The target was the cellobiose-specific IIB component of the PTS system, from the Terrabacteria group.

Target sequence: MKIMLVCNAGVSTSIVVKKMQDFAAKQNIEATIEAVPTADAINRTADWDVILLGPQVAFYLDRYKEAVNNQKPVAAINTRDYGMANGEAILNIAIKLIENFGK

Starting minibinder sequence: SLRDAMIDVLDELIDLAANSDDMARIEELLDEFESILSQYIAENGPEAFNPDSDDGQIIIIKQGMYLDTRALYIRRFFN

Computed backbone of the complex, before any changes:
Amino acid sequence: MKIMLVCNAGVSTSIVVKKMQDFAAKQNIEATIEAVPTADAINRTADWDVILLGPQVAFYLDRYKEAVNNQKPVAAINTRDYGMANGEAILNIAIKLIENFGK
Amino acid sequence: SLRDAMIDVLDELIDLAANSDDMARIEELLDEFESILSQYIAENGPEAFNPDSDDGQIIIIKQGMYLDTRALYIRRFFN
Repeated sequence: MKIMLVCNAGVSTSIVVKKMQDFAAKQNIEATIEAVPTADAINRTADWDVILLGPQVAFYLDRYKEAVNNQKPVAAINTRDYGMANGEAILNIAIKLIENFGK
Repeated sequence: SLRDAMIDVLDELIDLAANSDDMARIEELLDEFESILSQYIAENGPEAFNPDSDDGQIIIIKQGMYLDTRALYIRRFFN
């Protein structure tokens, strides 16, 4: 599965991505996870299965839903999961969003 | 805890910086986060931002969330 994490180009987002990648590897989950700055991410939505917004850019939620024409899940990461670097919780939400999309 | 307090402040600050015109309240939250972070650094010393520890990584993330949100606030109101 391919997960885009939309960020504001901060070093902190790399830590969150790494935590998600580490959990995926532990569980033998095939996942491609990339942090993409907001300036670039809106034009690159086609190649991804799910779009996750960091909480500090959650105000872009409606723009990203429009950009994907509601053909894939878009969600904001909650502040506590992101701020705690909870890679497991964030990856599990991404999986559920993909599995439940269109149902 | 100071870490929980940082998250609580960030949650309100992120919402208001994007959605509110109450600059005085936003400035209070910016000041409150800096105060809590300063106290955390004083209590934990040089290890507070250790990128090789889970605790240090969590603080690095919280500071990044704060800086991004402060930048949004400045851009909205000061261009």

All structures and outcomes here were computed from predicted interfaces, not measured.

## Variant 1: position 18

Histidine in place of Ala18 yielded a binder predicted to grip the target far less firmly than its parent, the starting design. Ala18, in binder helix 1, had rested against the target's Phe59. The histidine found no lasting partner and the binder docked differently, perhaps because the larger ring did not fit the original arrangement. The swap was dropped.

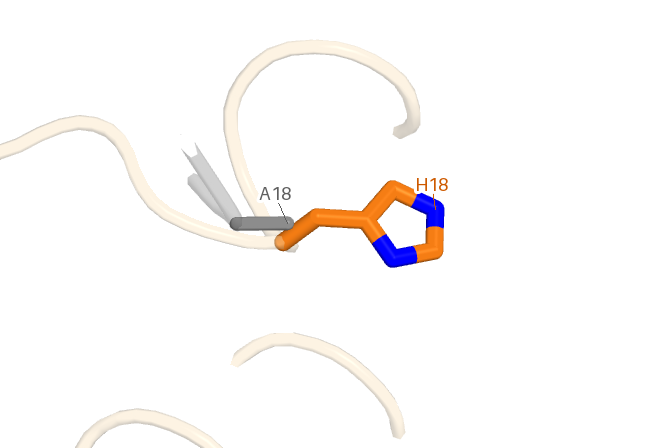
Histidine (orange) in place of Ala18 (gray), with the old binder laid onto the new pose and no target residue (blue in other close-ups) near enough to draw. Throughout, dashed lines are the polar contacts of just the one model drawn; only those that persist from model to model count as bonds in the text.

## Variant 2: position 72

Tyrosine in place of Leu72 made what was probably a much worse binder, according to the prediction. Leu72, in binder helix 3, had also touched target Phe59. With tyrosine, the binder could not be placed reliably, so no contacts could explain the loss. The parent was kept.

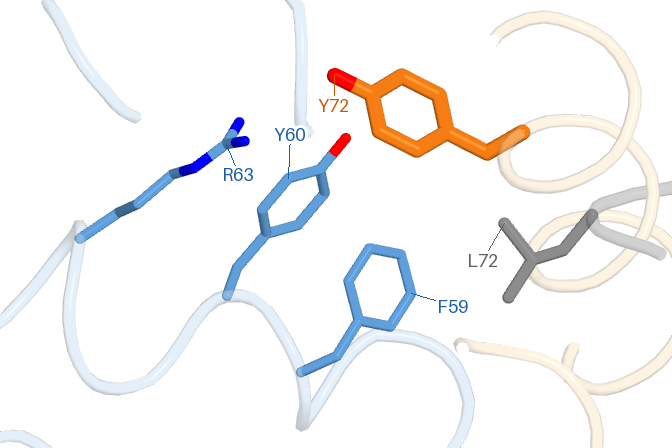
Tyrosine in place of Leu72, laid onto the parent's pose beside target Phe59, Tyr60 and Arg63.

## Variant 3: positions 18, 57 and 61

Putting methionine in place of Ala18, arginine in place of Gln57 and tryptophan in place of Ile61 left a weaker predicted binder, which was discarded. In helix 3, Gln57 had hydrogen-bonded to target Lys19, while Ile61 had nestled among target Ser12, Ile15, Val16, Tyr82, Gly83 and Ala85. The binder shifted, and none of the new side chains held a contact. Crowding by tryptophan or repulsion between arginine and Lys19 may have contributed.

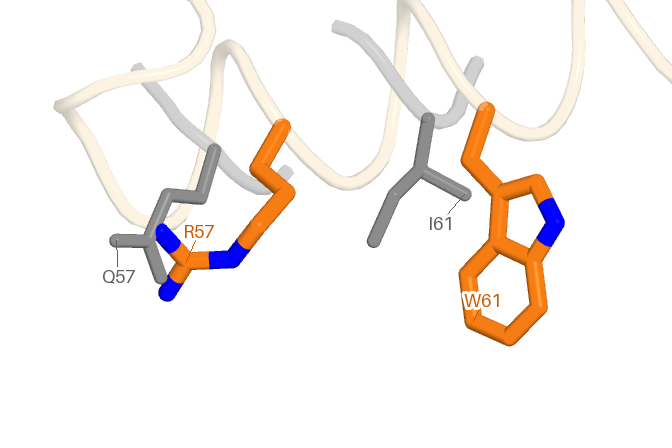
Tryptophan in place of Ile61 and arginine in place of Gln57, with the old binder laid onto the new pose.

## Variant 4: positions 7, 14 and 72

The variant with valine in place of Ile7, leucine in place of Ile14 and tyrosine in place of Leu72 was modelled to bind far less tightly than the parent. In helix 1, Ile7 had lain against target Arg80 and Gly83, and Ile14 against Pro55 and Gln56. No trustworthy arrangement emerged, and the parent stayed. Because the tyrosine alone had done the same, this said little about the other swaps.

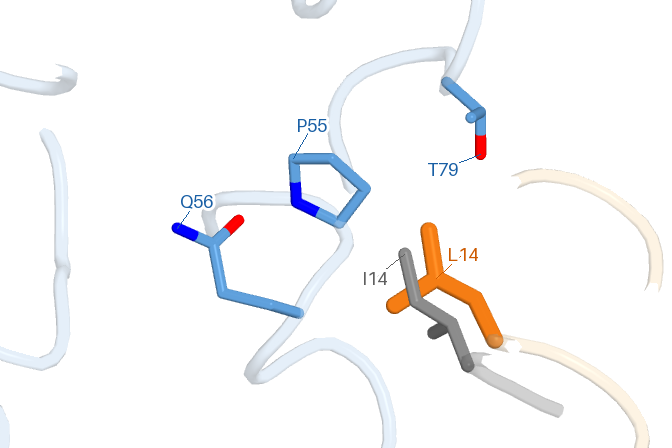
Leucine in place of Ile14, with target Pro55, Gln56 and Thr79.

## Variant 5: positions 14, 18 and 62

Leucine in place of Ile14, histidine in place of Ala18 and leucine in place of Lys62 appeared to boost predicted binding, and this variant became the parent. Leu14 kept the contacts with target Pro55 and Gln56, and His18 now lay against Phe59. In helix 3, Leu62 traded lysine's hydrogen bond to the backbone of target Gly83 for packing against that residue. Binder Arg3 and Ile7 also reached target Met84, while binder Leu72 left Phe59.

No single swap could take the credit, but a histidine that had been damaging alone was accommodated in this company.

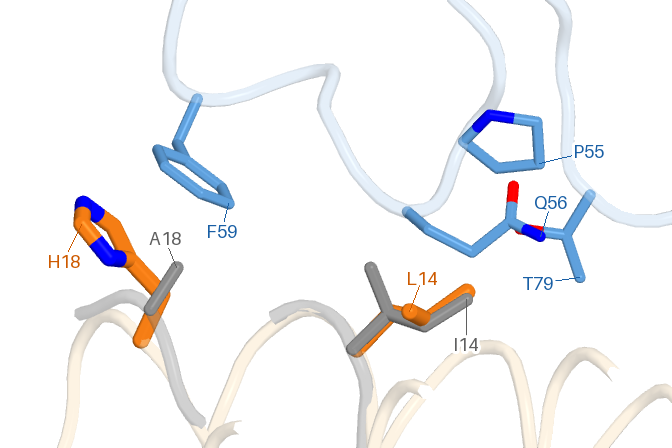
Leucine in place of Ile14 and histidine in place of Ala18, with target Pro55, Gln56, Phe59 and Thr79.

## Variant 6: position 62

For glutamate in place of Leu62, computed binding was much lower, so leucine stayed. Glutamate still touched target Gly83, although binder Arg3 lost target Met84 and binder Met65 lost Pro55. A carboxylate is costly to strip of water, and it probably offered neither leucine's nonpolar surface nor lysine's ability to donate a hydrogen bond.

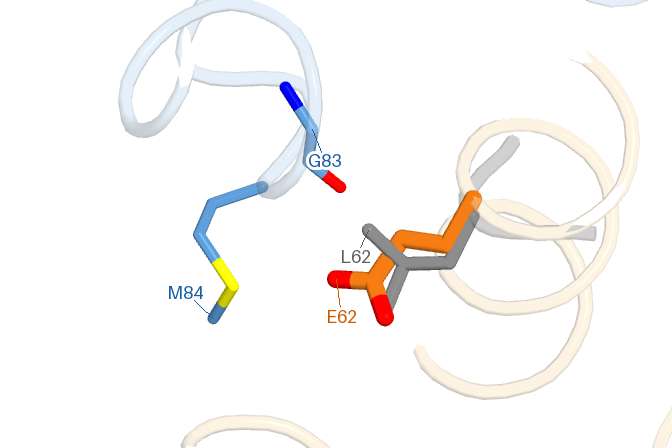
Glutamate in place of Leu62, with target Gly83 and Met84.

## Variant 7: position 72

Tyrosine in place of Leu72 produced a binder expected to hold the target more firmly than the parent, and it was carried forward. The leucine had no stable partner in this parent, whereas tyrosine reached target Phe59, plausibly through favorable packing between aromatic rings. Binder His18 also gained target Gln56. The same swap had been very harmful in the starting design, so its value evidently depended on the swaps adopted since.

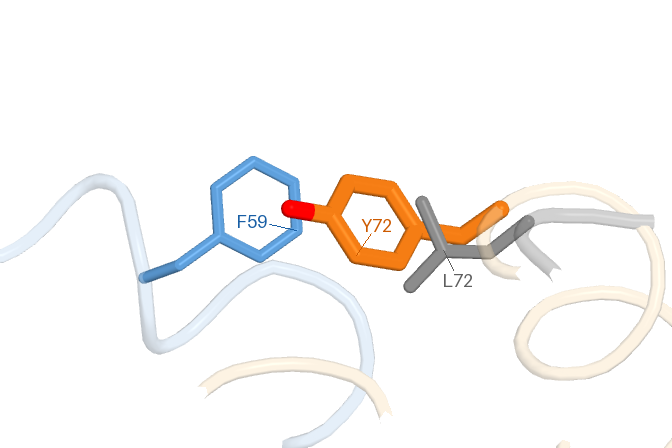
Tyrosine in place of Leu72, with target Phe59.

## Variant 8: positions 3, 60 and 68

Asparagine in place of Arg3, leucine in place of Ile60 and glutamine in place of Asp68 gave what was modelled as a worse binder, and none was kept. In helix 1, Asn3 lost arginine's contact with target Met84. In helix 3, Leu60 still met target Ile15, and Gln68 still touched Asn8 and hydrogen-bonded to Gln56. Lost packing on Met84 was at best a partial explanation, since shape and charge changed elsewhere too.

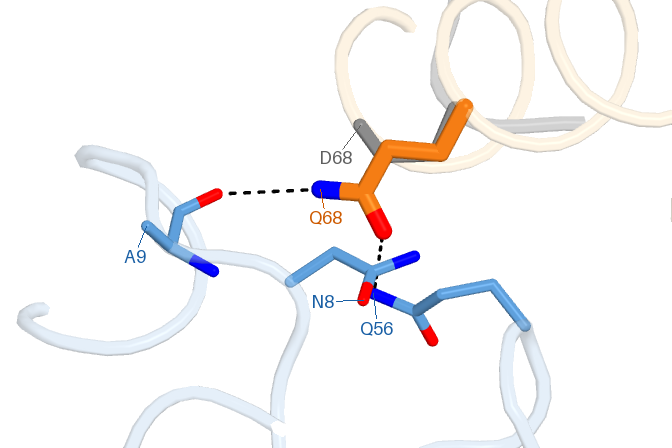
Glutamine in place of Asp68, with target Asn8, Ala9 and Gln56.

## Variant 9: position 7

Putting valine in place of Ile7 left a binder predicted to be about as good as the parent, which was retained. Though a carbon smaller, valine still reached target Arg80 and Met84. Binder Arg3 lost Met84 while binder Met65 gained Gly83, with no evident net cost.

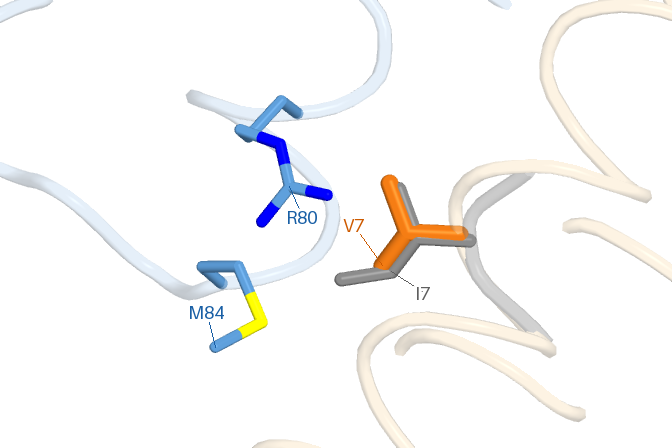
Valine in place of Ile7, with target Arg80 and Met84.

## Variant 10: position 61

The variant with threonine in place of Ile61 was computed to bind less tightly and was set aside. Threonine kept target Ser12, Tyr82 and Gly83 but lost Ile15 and Ala85. Being smaller and more polar, it probably filled this largely nonpolar pocket less well.

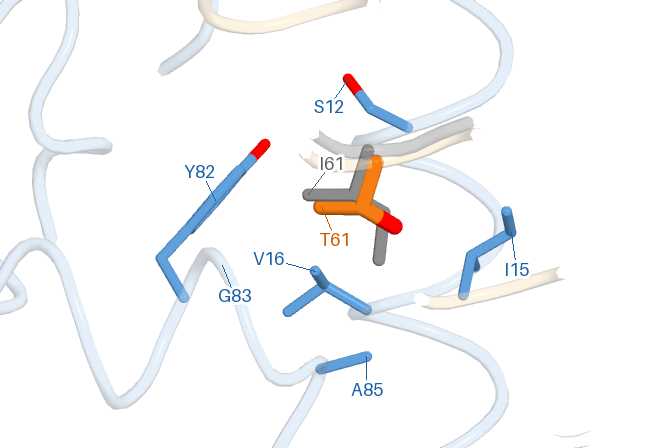
Threonine in place of Ile61, with target Ser12, Ile15, Val16, Tyr82, Gly83 and Ala85.

## Variant 11: positions 4, 61 and 68

Glutamate in place of Asp4, threonine in place of Ile61 and asparagine in place of Asp68 appeared to compromise predicted binding severely, and the parent stood. Asp4, in helix 1, had formed a salt bridge with target Arg80, which the longer glutamate only grazed. Thr61 shed the same contacts as before, and Asn68 hydrogen-bonded to target Asn8 instead of Gln56. The loss exceeded that from threonine alone, suggesting that at least one aspartate mattered.

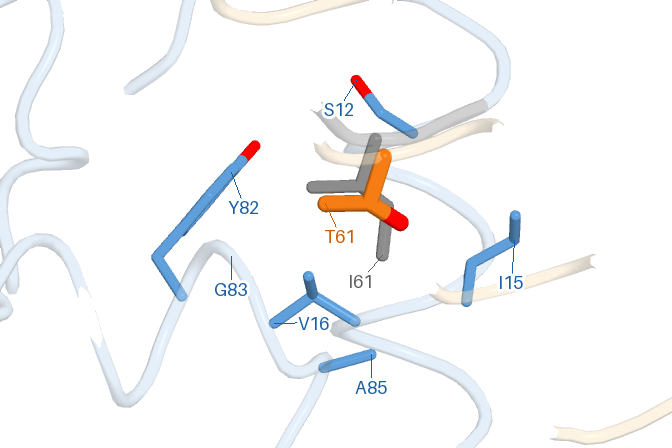
Threonine in place of Ile61, amid target Ser12, Ile15, Val16, Tyr82, Gly83 and Ala85.

## Variant 12: position 21

For asparagine in place of Asp21, predicted binding held about steady, and the parent was unchanged. Neither side chain engaged the target from this binder loop, which probably explained why removing the charge mattered little.

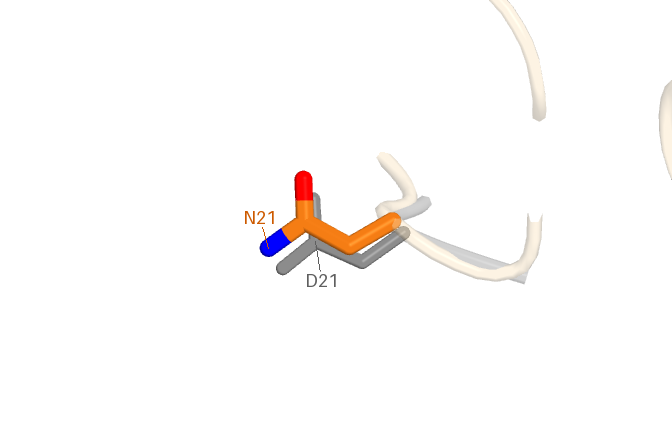
Asparagine in place of Asp21, with no target residue near enough to draw.

## Variant 13: positions 14, 58 and 60

Phenylalanine in place of Leu14, valine in place of Ile58 and arginine in place of Ile60 yielded a far weaker predicted grip, and all were dropped. Phe14 spread beyond target Pro55 to Gln56 and Thr79, and Val58, in helix 3, kept Met84. However, Arg60 gave up target Ile15, and binder Asp8 lost its salt bridge to Arg80. These losses may have outweighed anything the larger ring added.

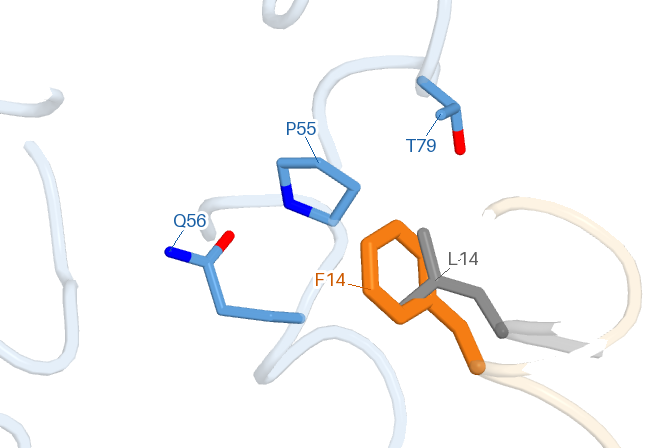
Phenylalanine in place of Leu14, with target Pro55, Gln56 and Thr79.

## Variant 14: positions 3, 4 and 61

Glutamine in place of Arg3, proline in place of Asp4 and leucine in place of Ile61 probably made a worse binder, by prediction, and the parent remained. Gln3 lost target Met84, and Pro4 could not form the salt bridge to Arg80. Leu61 stayed in its pocket but touched target Val16 instead of Ile15. The effects of the lost helix 1 contacts and the altered branching could not be separated.

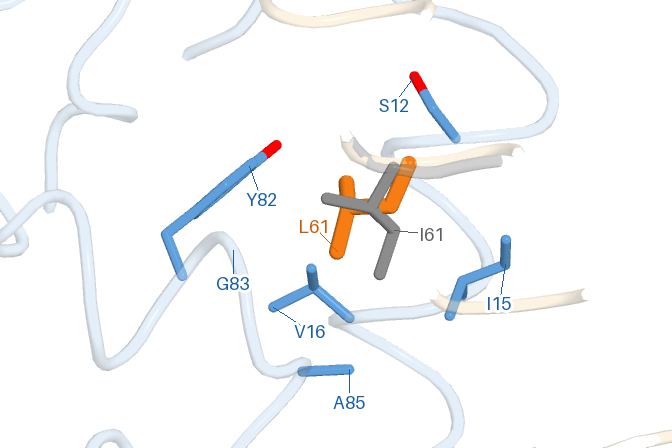
Leucine in place of Ile61, with target Ser12, Ile15, Val16, Tyr82, Gly83 and Ala85.

## Variant 15: positions 8, 18 and 57

Putting methionine in place of Asp8, arginine in place of His18 and arginine in place of Gln57 left a much weaker modelled binder, which was discarded. In helix 1, Met8 forfeited the salt bridge to target Arg80, and Arg18 kept Phe59 but lost Gln56. Arg57 still touched target Ile15, but set a positive charge beside Lys19, where glutamine had made a hydrogen bond. A poorer match to both basic target residues was a likely cause.

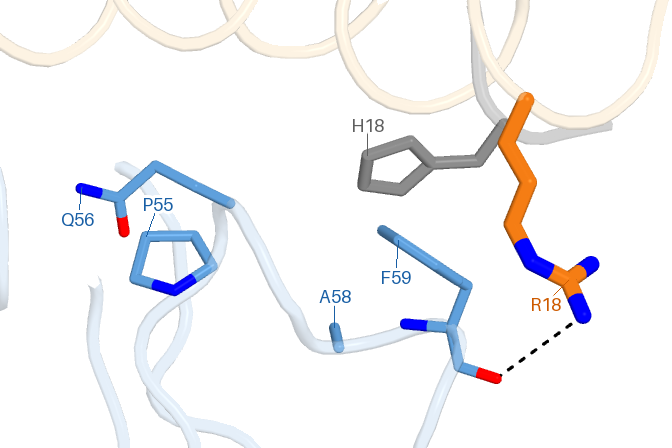
Arginine in place of His18, with target Pro55, Gln56, Ala58 and Phe59.

## Variant 16: positions 3, 7 and 64

The variant with isoleucine in place of Arg3, valine in place of Ile7 and glutamine in place of Gly64 was predicted to bind more tightly, and became the parent. Ile3 took over the contact with target Met84, pairing nonpolar side chains, and Val7 kept Arg80 and Met84. In helix 3, Gln64 settled against target Ser12, which glycine had scarcely reached. Valine alone had been neutral, so the gain plausibly involved Ile3, Gln64 or both.

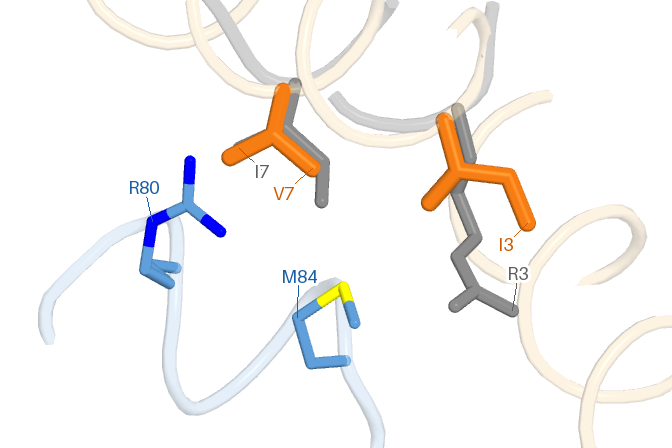
Valine in place of Ile7 and isoleucine in place of Arg3, with target Arg80 and Met84.

## Variant 17: positions 3, 7 and 11

Leucine in place of Ile3, threonine in place of Val7 and serine in place of Asp11 appeared to weaken computed binding, so none was adopted. Leu3 only brushed target Met84, while Thr7 kept valine's contacts but brought a polar hydroxyl to them. Ser11, also in helix 1, still touched target Thr79 but lost aspartate's hydrogen bond to it. Any of these could have contributed.

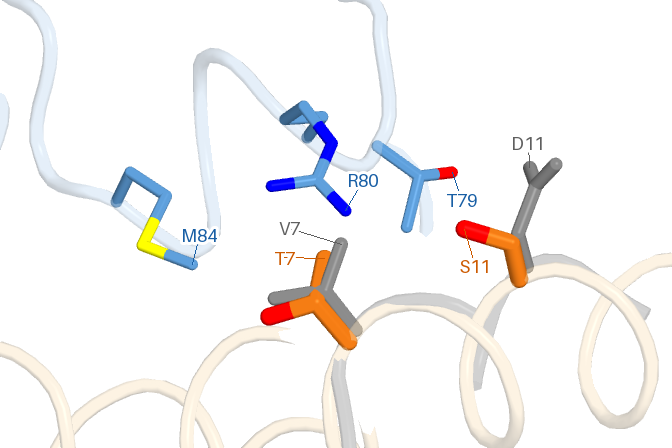
Threonine in place of Val7 and serine in place of Asp11, with target Thr79, Arg80 and Met84.

## What the predictions favored

Variant 16 was the best design overall, with far better predicted binding than the start. It carried Ile3, Val7, Leu14, His18, Leu62, Gln64 and Tyr72.

Final sequence: SLIDAMVDVLDELLDLAHNSDDMARIEELLDEFESILSQYIAENGPEAFNPDSDDGQIIIILQQMYLDTRAYYIRRFFN

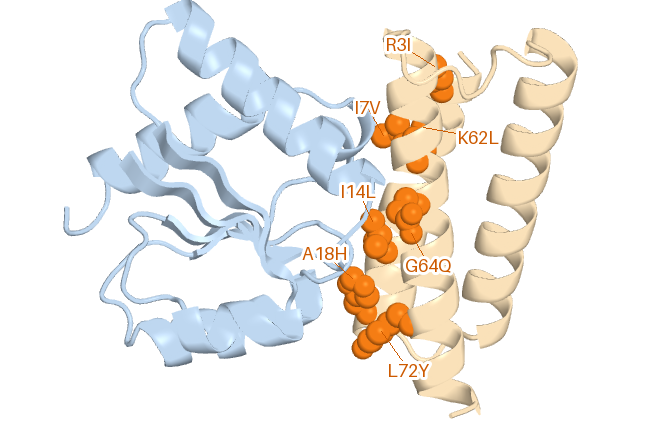
The final complex, with the target pale blue, the binder pale orange and side chains that differ from the start as orange spheres.

The predictions favored nonpolar side chains along binder helices 1 and 3. Ile61 occupied the pocket around target Ile15 and Tyr82, with Ile60 also on Ile15. Ile3, Val7 and Ile58 covered target Met84, Leu62 met Gly83, and Leu14 and Met65 lay against Pro55. The rings of His18 and Tyr72 suited target Phe59, but only in designs that also carried Leu14 and Leu62.

Around this packing, the favored design matched the target's charged and polar groups. Binder Asp4 and Asp8 paired with target Arg80, Asp54 and Gln57 with Lys19, Asp11 with Thr79, Gln64 with Ser12, and Asp68 with Gln56.

The clearest things to avoid were a negative charge at binder position 62 and a small polar residue at 61. Less certainly, since these swaps came in groups, the predictions also disfavored arginine at 57 or 60, large aromatics at 14 or 61, and loss of the aspartates facing target Arg80, Thr79 and Gln56.